Refining a helical minibinder against a phage tail protein

The target is a phage tail protein, or possibly one domain of it: MFKFKGISSNDMKVIAVEENFIAKASLLVESINIDGKDGEDFIEHGYGSVEKDIELQILDVSKIDNIIAWLNGPGELEFNNRITKARFYNGYDVDRFVTLKKAEVSYIRDPFWYETNDEYDVVTTTVLNGGNIYSKPLIKLTGNGTVDITINGVRFTYTFTDPYVEIDCEEMTEKYDGLSRSRNIEIGLEYPKLNTGINEIILHSGTCIIEMKRKDRWL

The starting binder has 66 residues and two helices: MTKKEKKREVRYNLRDGLRRVYREYREEVKEAMKTGDKKLLRKADKNYIKSEKAVFKEAKKAWKAV

The two are predicted to dock like this:
Amino acid sequence: MFKFKGISSNDMKVIAVEENFIAKASLLVESINIDGKDGEDFIEHGYGSVEKDIELQILDVSKIDNIIAWLNGPGELEFNNRITKARFYNGYDVDRFVTLKKAEVSYIRDPFWYETNDEYDVVTTTVLNGGNIYSKPLIKLTGNGTVDITINGVRFTYTFTDPYVEIDCEEMTEKYDGLSRSRNIEIGLEYPKLNTGINEIILHSGTCIIEMKRKDRWL
Amino acid sequence: MTKKEKKREVRYNLRDGLRRVYREYREEVKEAMKTGDKKLLRKADKNYIKSEKAVFKEAKKAWKAV
């Protein structure tokens, strides 16, 4: 069972081959050509989008038009209590739908599955990333004055001009109630990340409550 | 400009560069999906990784120059 755009495959009377959702993201390889010489050097690493064809069994042929409209374009894909962004696109054979009650549809998804938990948790000296790859957390600091903090080896200071700030480590932003507070942070070029497993937090000076959305994620 | 102000500008330029590179990637993926050509999707992935690394490289260079 999966969900797409918030609609369950059970409600659409569709069964998918679950192995097509389990496939890992492909490692990207980058070719570099050197002027005046033949050959390729490969440099690389990132995780690219996952592209697969999904085999569907249709249990109710009266829903074929709804299924075609549903599995089209971008949306949130949920599988095995994890969520990612995905897009379904053309490749339908309507004759095969009606005759065999089967379809093969193509989809592309982001390389990472995310935990559906989006609540802030209070953290003090450690935080556990339960994913199988590093994450970029949301951090909420509540306090006053200036605080000096290290999270997983990344040190920064924040000076409060408001009761709290939200720091988005993926977007590299600092906001109070949606308003920028980027002038209040002193930080290098890299924001905190959470490695898999236990990550250390050090409050060097000042007093604040530290809360995090860990953004645990899986390949 | 002070050192502090120069460093903050480098950080802003990095952030804006990363956002631009990601936006361009999403547009390339959207265009590739219209055709169904899997080679265009792989090209978009490669362009994104290369451009992201270039933006970080320039930011680190600018940071050292401050």

The site has two main regions. In one, the target's hydrophobic Met172, Ile187, Leu189 and Tyr191 lie among several glutamates and meet binder Arg11, Leu14, Arg15 and Trp63. In the other, target Leu28, Glu51, Tyr89 and Ile108 meet binder Met33, Lys38, Asp45 and Ile49.

Nothing here is measured: every structure and outcome is a computed prediction. Each trial makes two swaps in the incumbent, the best design so far.

In trial 1, the Y22K/K50Y variant is predicted to gain a great deal of affinity. On the binder's first helix, Tyr22 has no lasting partner, whereas Lys22 forms a salt bridge with target Glu170. Position 50, on the second helix, makes no stable contact as either lysine or tyrosine. A positive charge beside an acidic loop is the likeliest explanation, although neither swap is tested alone. Both are carried forward.

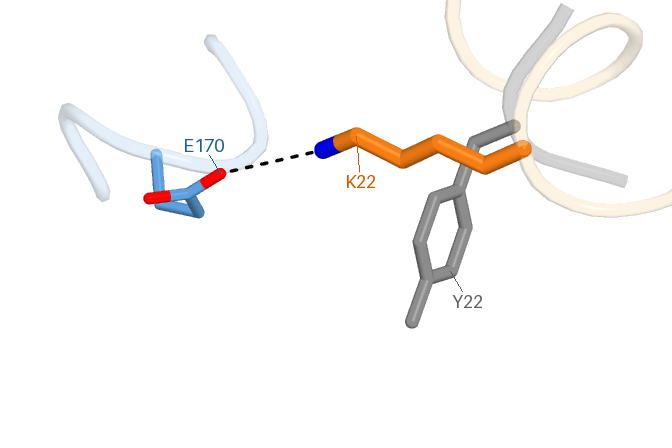
Y22K beside target Glu170, with the old side chain in gray, the new one in orange and the target in blue. Dashes in these pictures mark polar contacts in a single prediction; the description keeps to bonds found in a majority of the models.

Trial 2, R11I/K53L, is expected to show much weaker binding than the incumbent. Arg11, on the binder's first helix, lies against target Ile187 and Tyr191 and hydrogen bonds to Tyr191 and the Ser182 backbone. Isoleucine has no polar tip and keeps only the Ile187 contact. Binder Leu53 finds target Ile43, but binder Lys38 and Leu41 both lose hold of target Glu51. The new hydrophobic contact probably cannot repay these losses, and the pair is dropped.

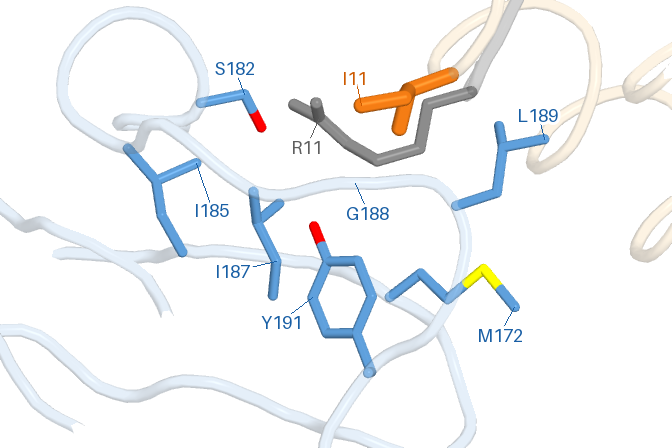
R11I among target residues including Ser182, Ile187 and Tyr191.

Relative to the incumbent, R11L/K38Y in trial 3 makes the predicted interaction much weaker. The binder gives up the hydrogen bonds of Arg11 and the salt bridge from Lys38, on its second helix, to target Glu51. The variant cannot be placed reliably on the target, so the new contacts are unknown. Removing polar anchors from both regions is a plausible cause. Neither swap is kept.

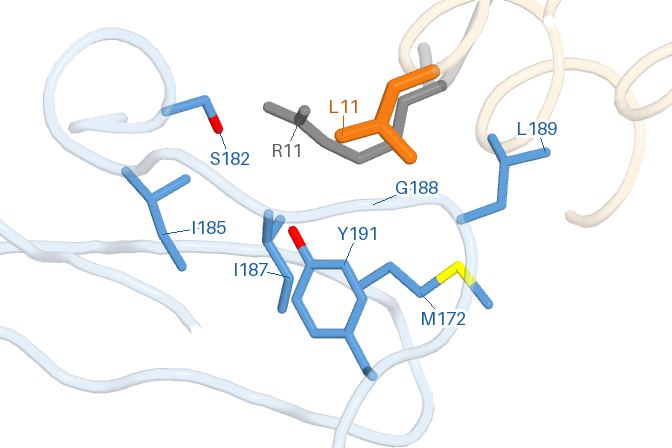
R11L with target Met172, Ser182, Ile187, Tyr191 and their neighbors.

In trial 4, the L41Y/A59L variant is predicted to lose affinity. Binder Leu41, on the second helix, touches target Glu51 and Ile108, while tyrosine touches Tyr89 and Ile108. Farther along that helix, Leu59 only grazes target Leu189, as alanine does. An aromatic ring may be too bulky at position 41, though the contacts do not establish this. The incumbent stays.

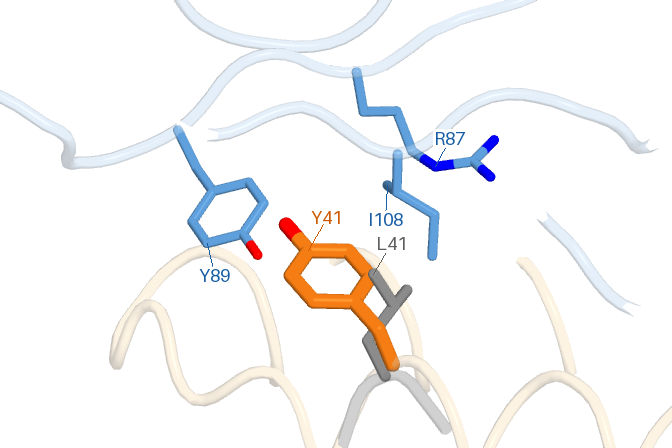
L41Y near target Arg87, Tyr89 and Ile108, with the old binder superimposed on the new pose.

Trial 5, L41I/K60R, is expected to bind more strongly than the incumbent. Binder Ile41 keeps the contact with target Ile108 but lets go of Glu51. Near the end of the second helix, Lys60 pairs with target Asp41, while Arg60 pairs with target Glu190 instead. The gain could come from isoleucine's branching close to the backbone, from arginine's longer reach, or from both. The two swaps join the incumbent.

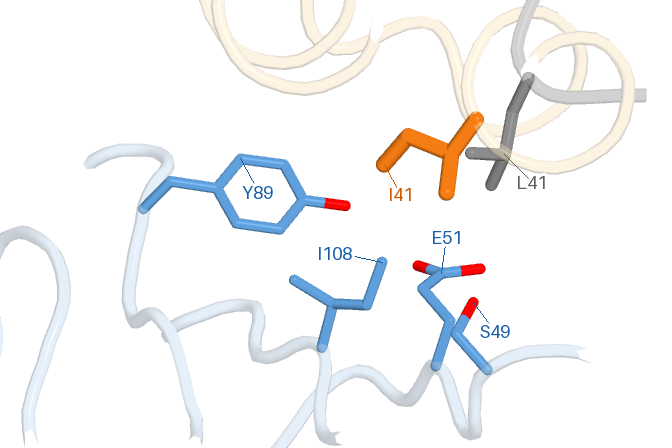
L41I with target Ser49, Glu51, Tyr89 and Ile108.

In trial 6, R11K/E52Y makes the modelled interaction much weaker. Binder Arg11 now also forms a salt bridge with target Glu174. Lysine preserves that bridge and the contacts with target Tyr191, but loses Ile187 and the hydrogen bond to the Ser182 backbone. Binder Tyr52 merely brushes target Lys136, where Glu52 has no partner. Charge alone seems insufficient at position 11, perhaps because arginine's flat guanidinium group can pack and donate several hydrogen bonds at once. The pair is discarded.

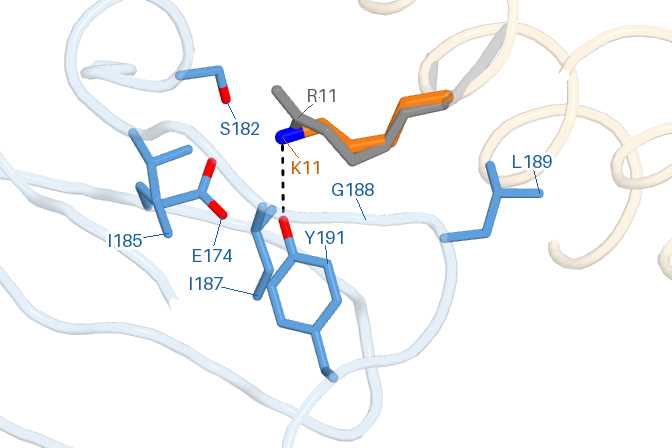
R11K near target Glu174, Ser182, Ile187 and Tyr191.

In trial 7, the D45N/F56Q variant is predicted to keep roughly the incumbent's affinity. On the binder's second helix, Asp45 rests on target Gly48 and hydrogen bonds to both the backbone and side chain of Ser49. Asparagine loses the side-chain bond, but binder Tyr25 takes up a bond to that serine, which may compensate. Binder Gln56 gives up phenylalanine's faint contact with target Leu189, and Arg11 loses its bridge to target Glu174. The incumbent is unchanged.

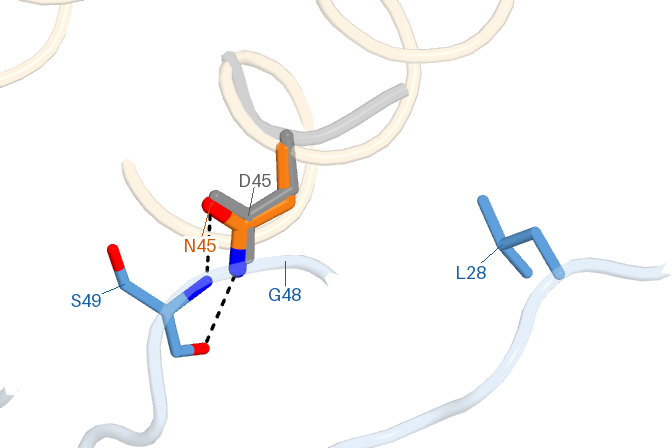
D45N beside target Leu28, Gly48 and Ser49.

Trial 8, K22R/I41L, is expected to show much weaker binding. In the incumbent, Lys22 bridges both Glu170 and Glu171 of the target. Arginine keeps the Glu171 bridge but meets Glu170 through a backbone hydrogen bond. Restoring binder Leu41 retains target Ile108 and adds Tyr89. Lysine may fit the acidic pair better, yet these modest contact changes do not fully explain so large a loss. Both swaps are left behind.

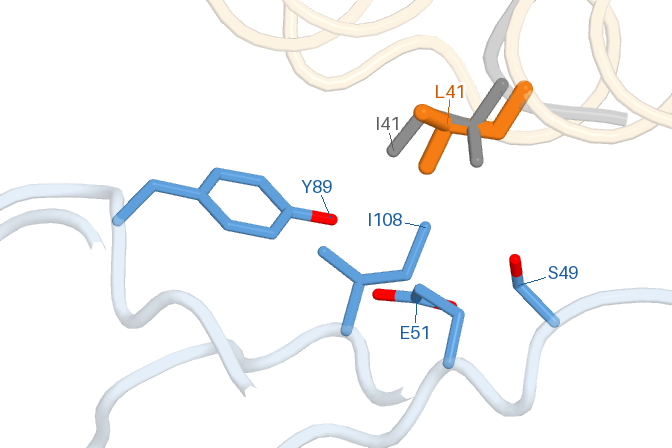
I41L with target Ser49, Glu51, Tyr89 and Ile108.

Relative to the incumbent, R11K/I49Y in trial 9 weakens the predicted interaction. This time binder Lys11 only skims the target stretch from Ile185 to Tyr191, making none of arginine's polar bonds. On the second helix, Tyr49 keeps isoleucine's contact with target Gly46 and trades Leu28 for His45, while binder Arg42 picks up Leu28. The looser hold at position 11 is again the likelier cause, and the variant is set aside.

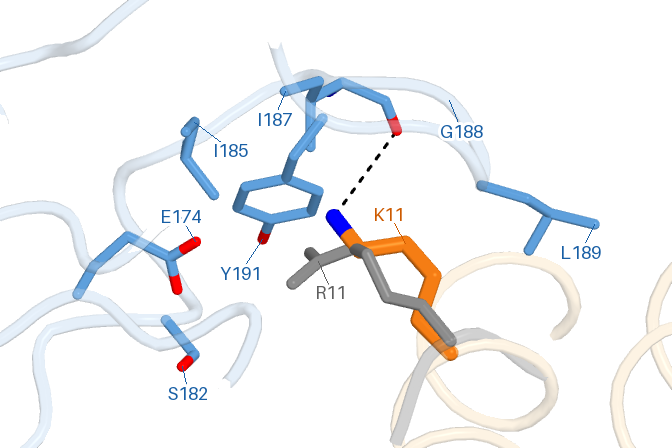
R11K with target residues including Ile185, Ile187, Gly188, Leu189 and Tyr191.

In trial 10, the D45N/K53R variant is predicted to have about the same affinity as the incumbent. Binder Asn45 again keeps target Gly48 and the Ser49 backbone, and binder Tyr25 bonds to both parts of that serine. Arg53, replacing an unengaged lysine on the second helix, gains a salt bridge with target Glu30, while binder Arg11 loses its bridge to target Glu174. Gains and losses may cancel. Neither swap is adopted.

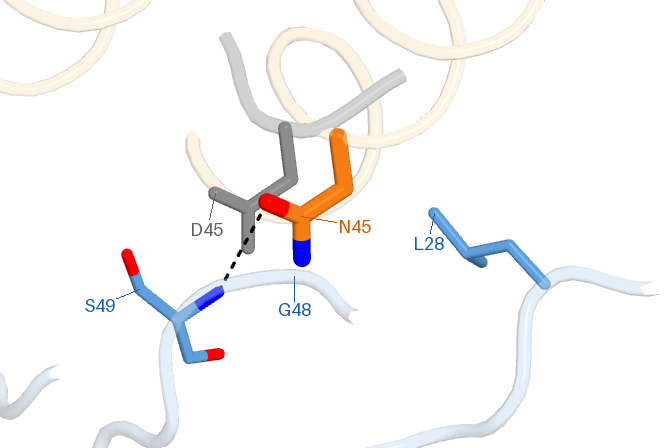
D45N and the nearby target residues Leu28, Gly48 and Ser49.

Trial 11, R8E/L14M, is expected to bind more weakly. On the first helix, binder Arg8 sits against the like-charged target Arg183, and glutamate turns this into a salt bridge. However, binder Met14 keeps only target Leu189, where leucine also touches Met172. Binder Lys4 loses its bridge to target Glu186, and Arg11 and Tyr12 lose contacts with target Ser182. These disturbances apparently outweigh the new contacts, including a bridge from binder Arg15 to target Glu174. The incumbent remains.

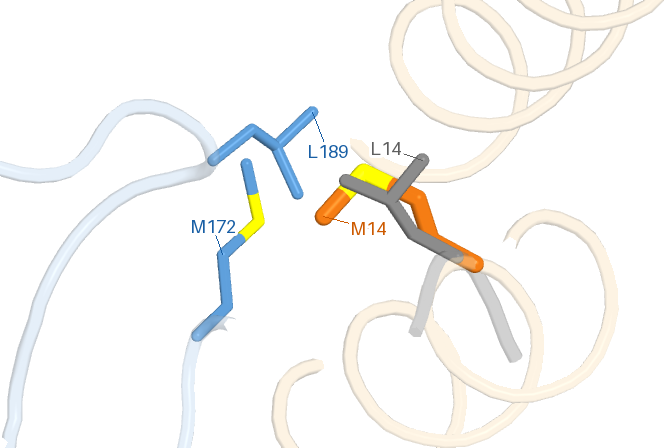
L14M beside target Met172 and Leu189.

In trial 12, V29D/E52L makes the computed interaction neither clearly stronger nor weaker. Binder Val29, on the first helix, lightly touches target Arg87 and Ile108, and aspartate forms a salt bridge with Arg87. Binder Leu52 just reaches target Ile32. Meanwhile, binder Arg60 exchanges its bridge to target Glu190 for packing against Ile34 and Phe42. One salt bridge seems to be traded for another, and the swaps are not kept.

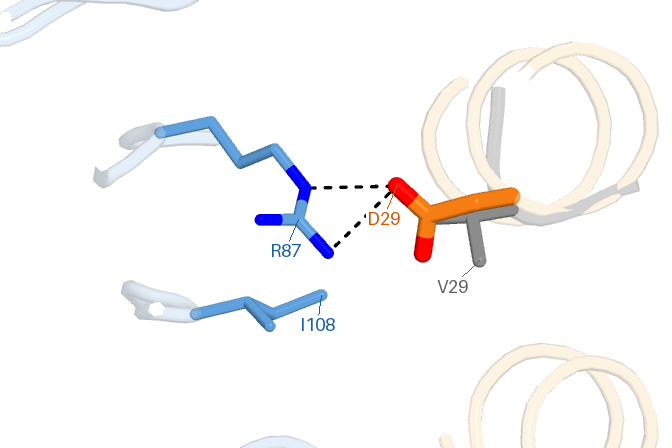
V29D beside target Arg87 and Ile108.

In trial 13, the K22E/F56D variant is predicted to lose a great deal of affinity. Reversing the charge at binder position 22 removes the bridges to target Glu170 and Glu171 and leaves the glutamate without a partner. Binder Asp56 also finds none, losing the light touch on target Leu189. Repulsion from the acidic loop would agree with trial 1, although the second added negative charge may contribute. The pair is rejected.

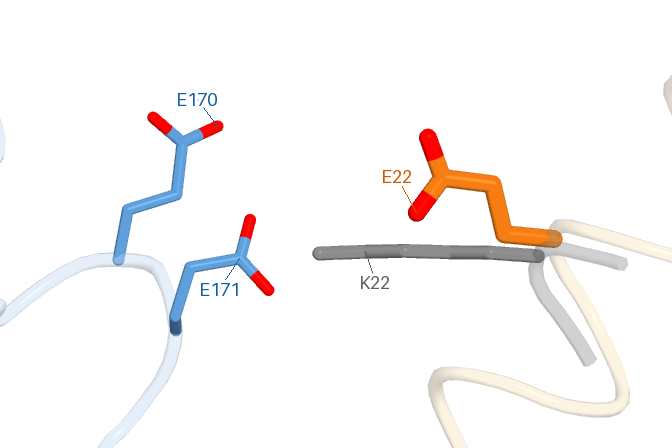
K22E with target Glu170 and Glu171.

Trial 14, Y50R/E52K, is expected to show binding on par with the incumbent. Neither second-helix position holds a steady target contact before or after, and binder Arg15 loses a hydrogen bond to the backbone of target Met172. Extra positive charge appears to offer little without a specific partner, even on a site rich in glutamates. The incumbent stays.

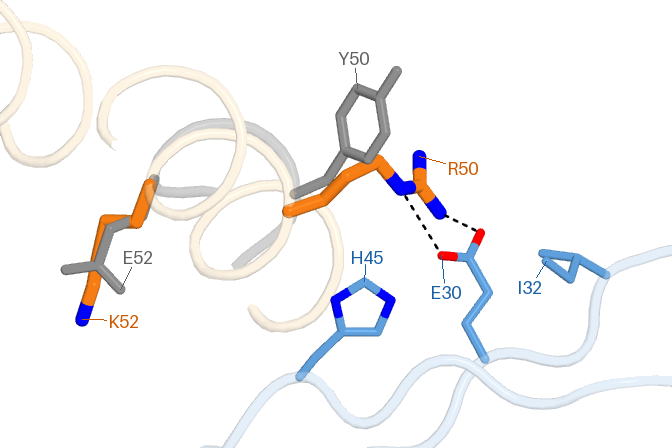
Y50R and E52K with target Glu30, Ile32 and His45.

Relative to the incumbent, R19M/R60M in trial 15 makes the predicted interaction weaker. Binder Arg19, on the first helix, lies just within reach of target Glu171 and Thr173, and methionine makes no lasting contact there. Binder Met60 settles against target Phe42 but cannot form the Glu190 bridge. Binder Arg8 and Arg11 also lose contacts. Removing positive charges near target glutamates probably accounts for the decline, and both arginines are retained.

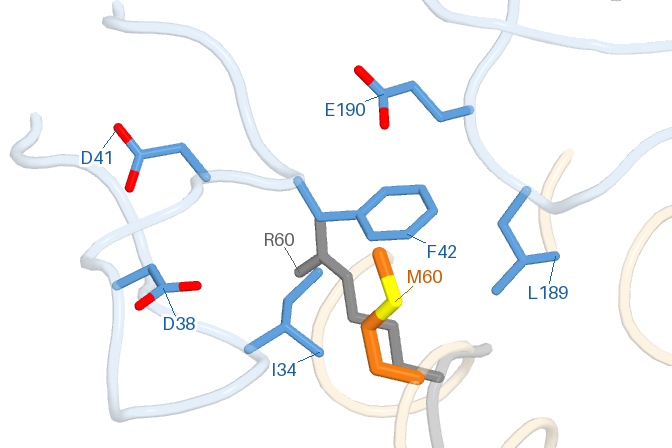
R60M among target residues including Asp41, Phe42 and Glu190.

In trial 16, the R8K/I41L variant is predicted to suffer a large loss of affinity. Binder Lys8 scarcely reaches target Arg183, against which arginine packs, and binder Arg11 loses its bonds to target Glu174 and Ser182. Binder Leu41 touches target Glu51 as well as Ile108. Both returns to leucine accompany large losses, which suggests a preference for isoleucine, but each comes with another potentially costly swap. This pair is also dropped.

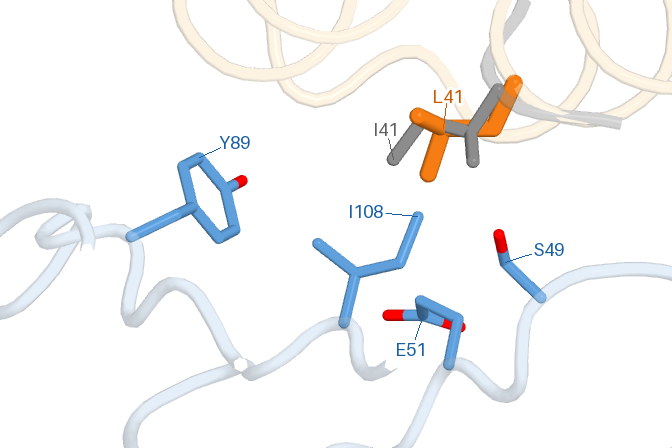
I41L near target Ser49, Glu51, Tyr89 and Ile108.

Trial 17, Y12L/D45N, is expected to show stronger binding than the incumbent. On the first helix, binder Tyr12 lies against target Ser182, which the smaller leucine hardly touches. Binder Arg8 now hydrogen bonds to that serine in place of Arg15, and Arg19 gains a bridge to target Glu171. Binder Asn45 and Tyr25 share target Ser49 as before. Since D45N appears in two neutral trials, Y12L may make the difference by letting nearby arginines rearrange, though no variant isolates it. Both swaps are carried forward.

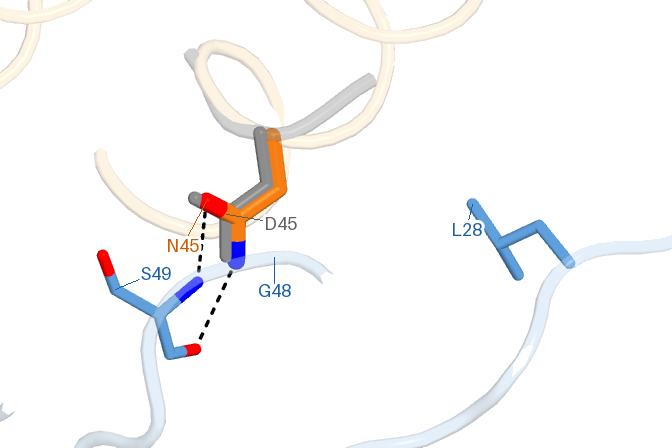
D45N shown with target Leu28, Gly48 and Ser49.

In trial 18, R26A/F56Q leaves the modelled interaction about as strong as before. Neither binder position 26, on the first helix, nor 56, on the second, has a stable target contact with either side chain, which probably explains the tolerance. Binder Arg60 loses its bridge to target Glu190 without an evident cost. The incumbent stands.

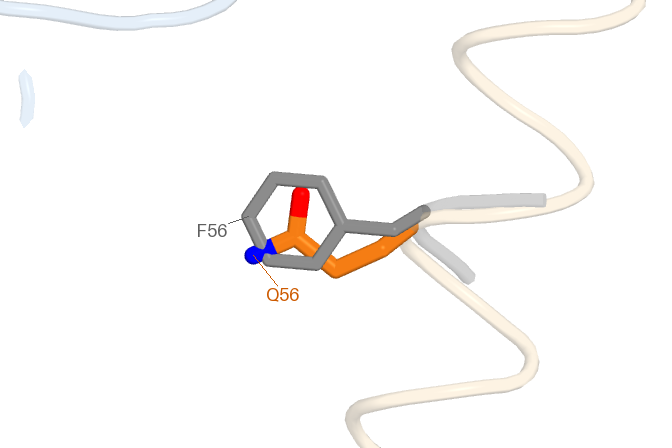
F56Q, with no target residue close enough to be drawn.

The best design overall comes from trial 17, carries Y12L/Y22K/L41I/D45N/K50Y/K60R, and is predicted to bind far more strongly than the start, with a confidently modelled interface. Its sequence is: MTKKEKKREVRLNLRDGLRRVKREYREEVKEAMKTGDKKLIRKANKNYIYSEKAVFKEARKAWKAV

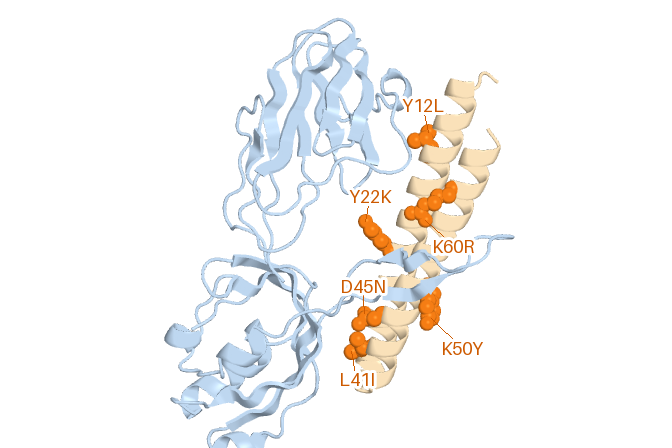
The whole final complex, with the target in pale blue, the binder in pale orange and the side chains that differ from the start as orange spheres.

The predictions favor a binder that combines hydrophobic packing with well-placed positive charges. On the first helix, that means arginine at 11, to pack against target Ile187 and Tyr191 while hydrogen bonding to Ser182 and Tyr191, and lysine at 22, facing target Glu170. Binder Lys4, Arg19, Lys38, Arg42, Lys53 and Arg60 pair with other acidic target residues. Binder Leu14 and Trp63 cover the patch around target Leu189, Met33 meets target Tyr89 and Ile108, and Ile49 meets target Leu28. With less certainty, the predictions prefer isoleucine at binder position 41 and leucine at 12, and accept either asparagine or aspartate at 45 to bond with the backbone of target Ser49.

Although every swap is judged with a partner, the predictions argue against replacing binder Arg11, even with lysine, putting glutamate or arginine at 22, using tyrosine or leucine at 41, or stripping charges that face target glutamates. Binder positions 26, 50, 52 and 56 each change in at least one neutral variant and appear more forgiving. A new salt bridge seems to offer little when contacts elsewhere are lost along the way.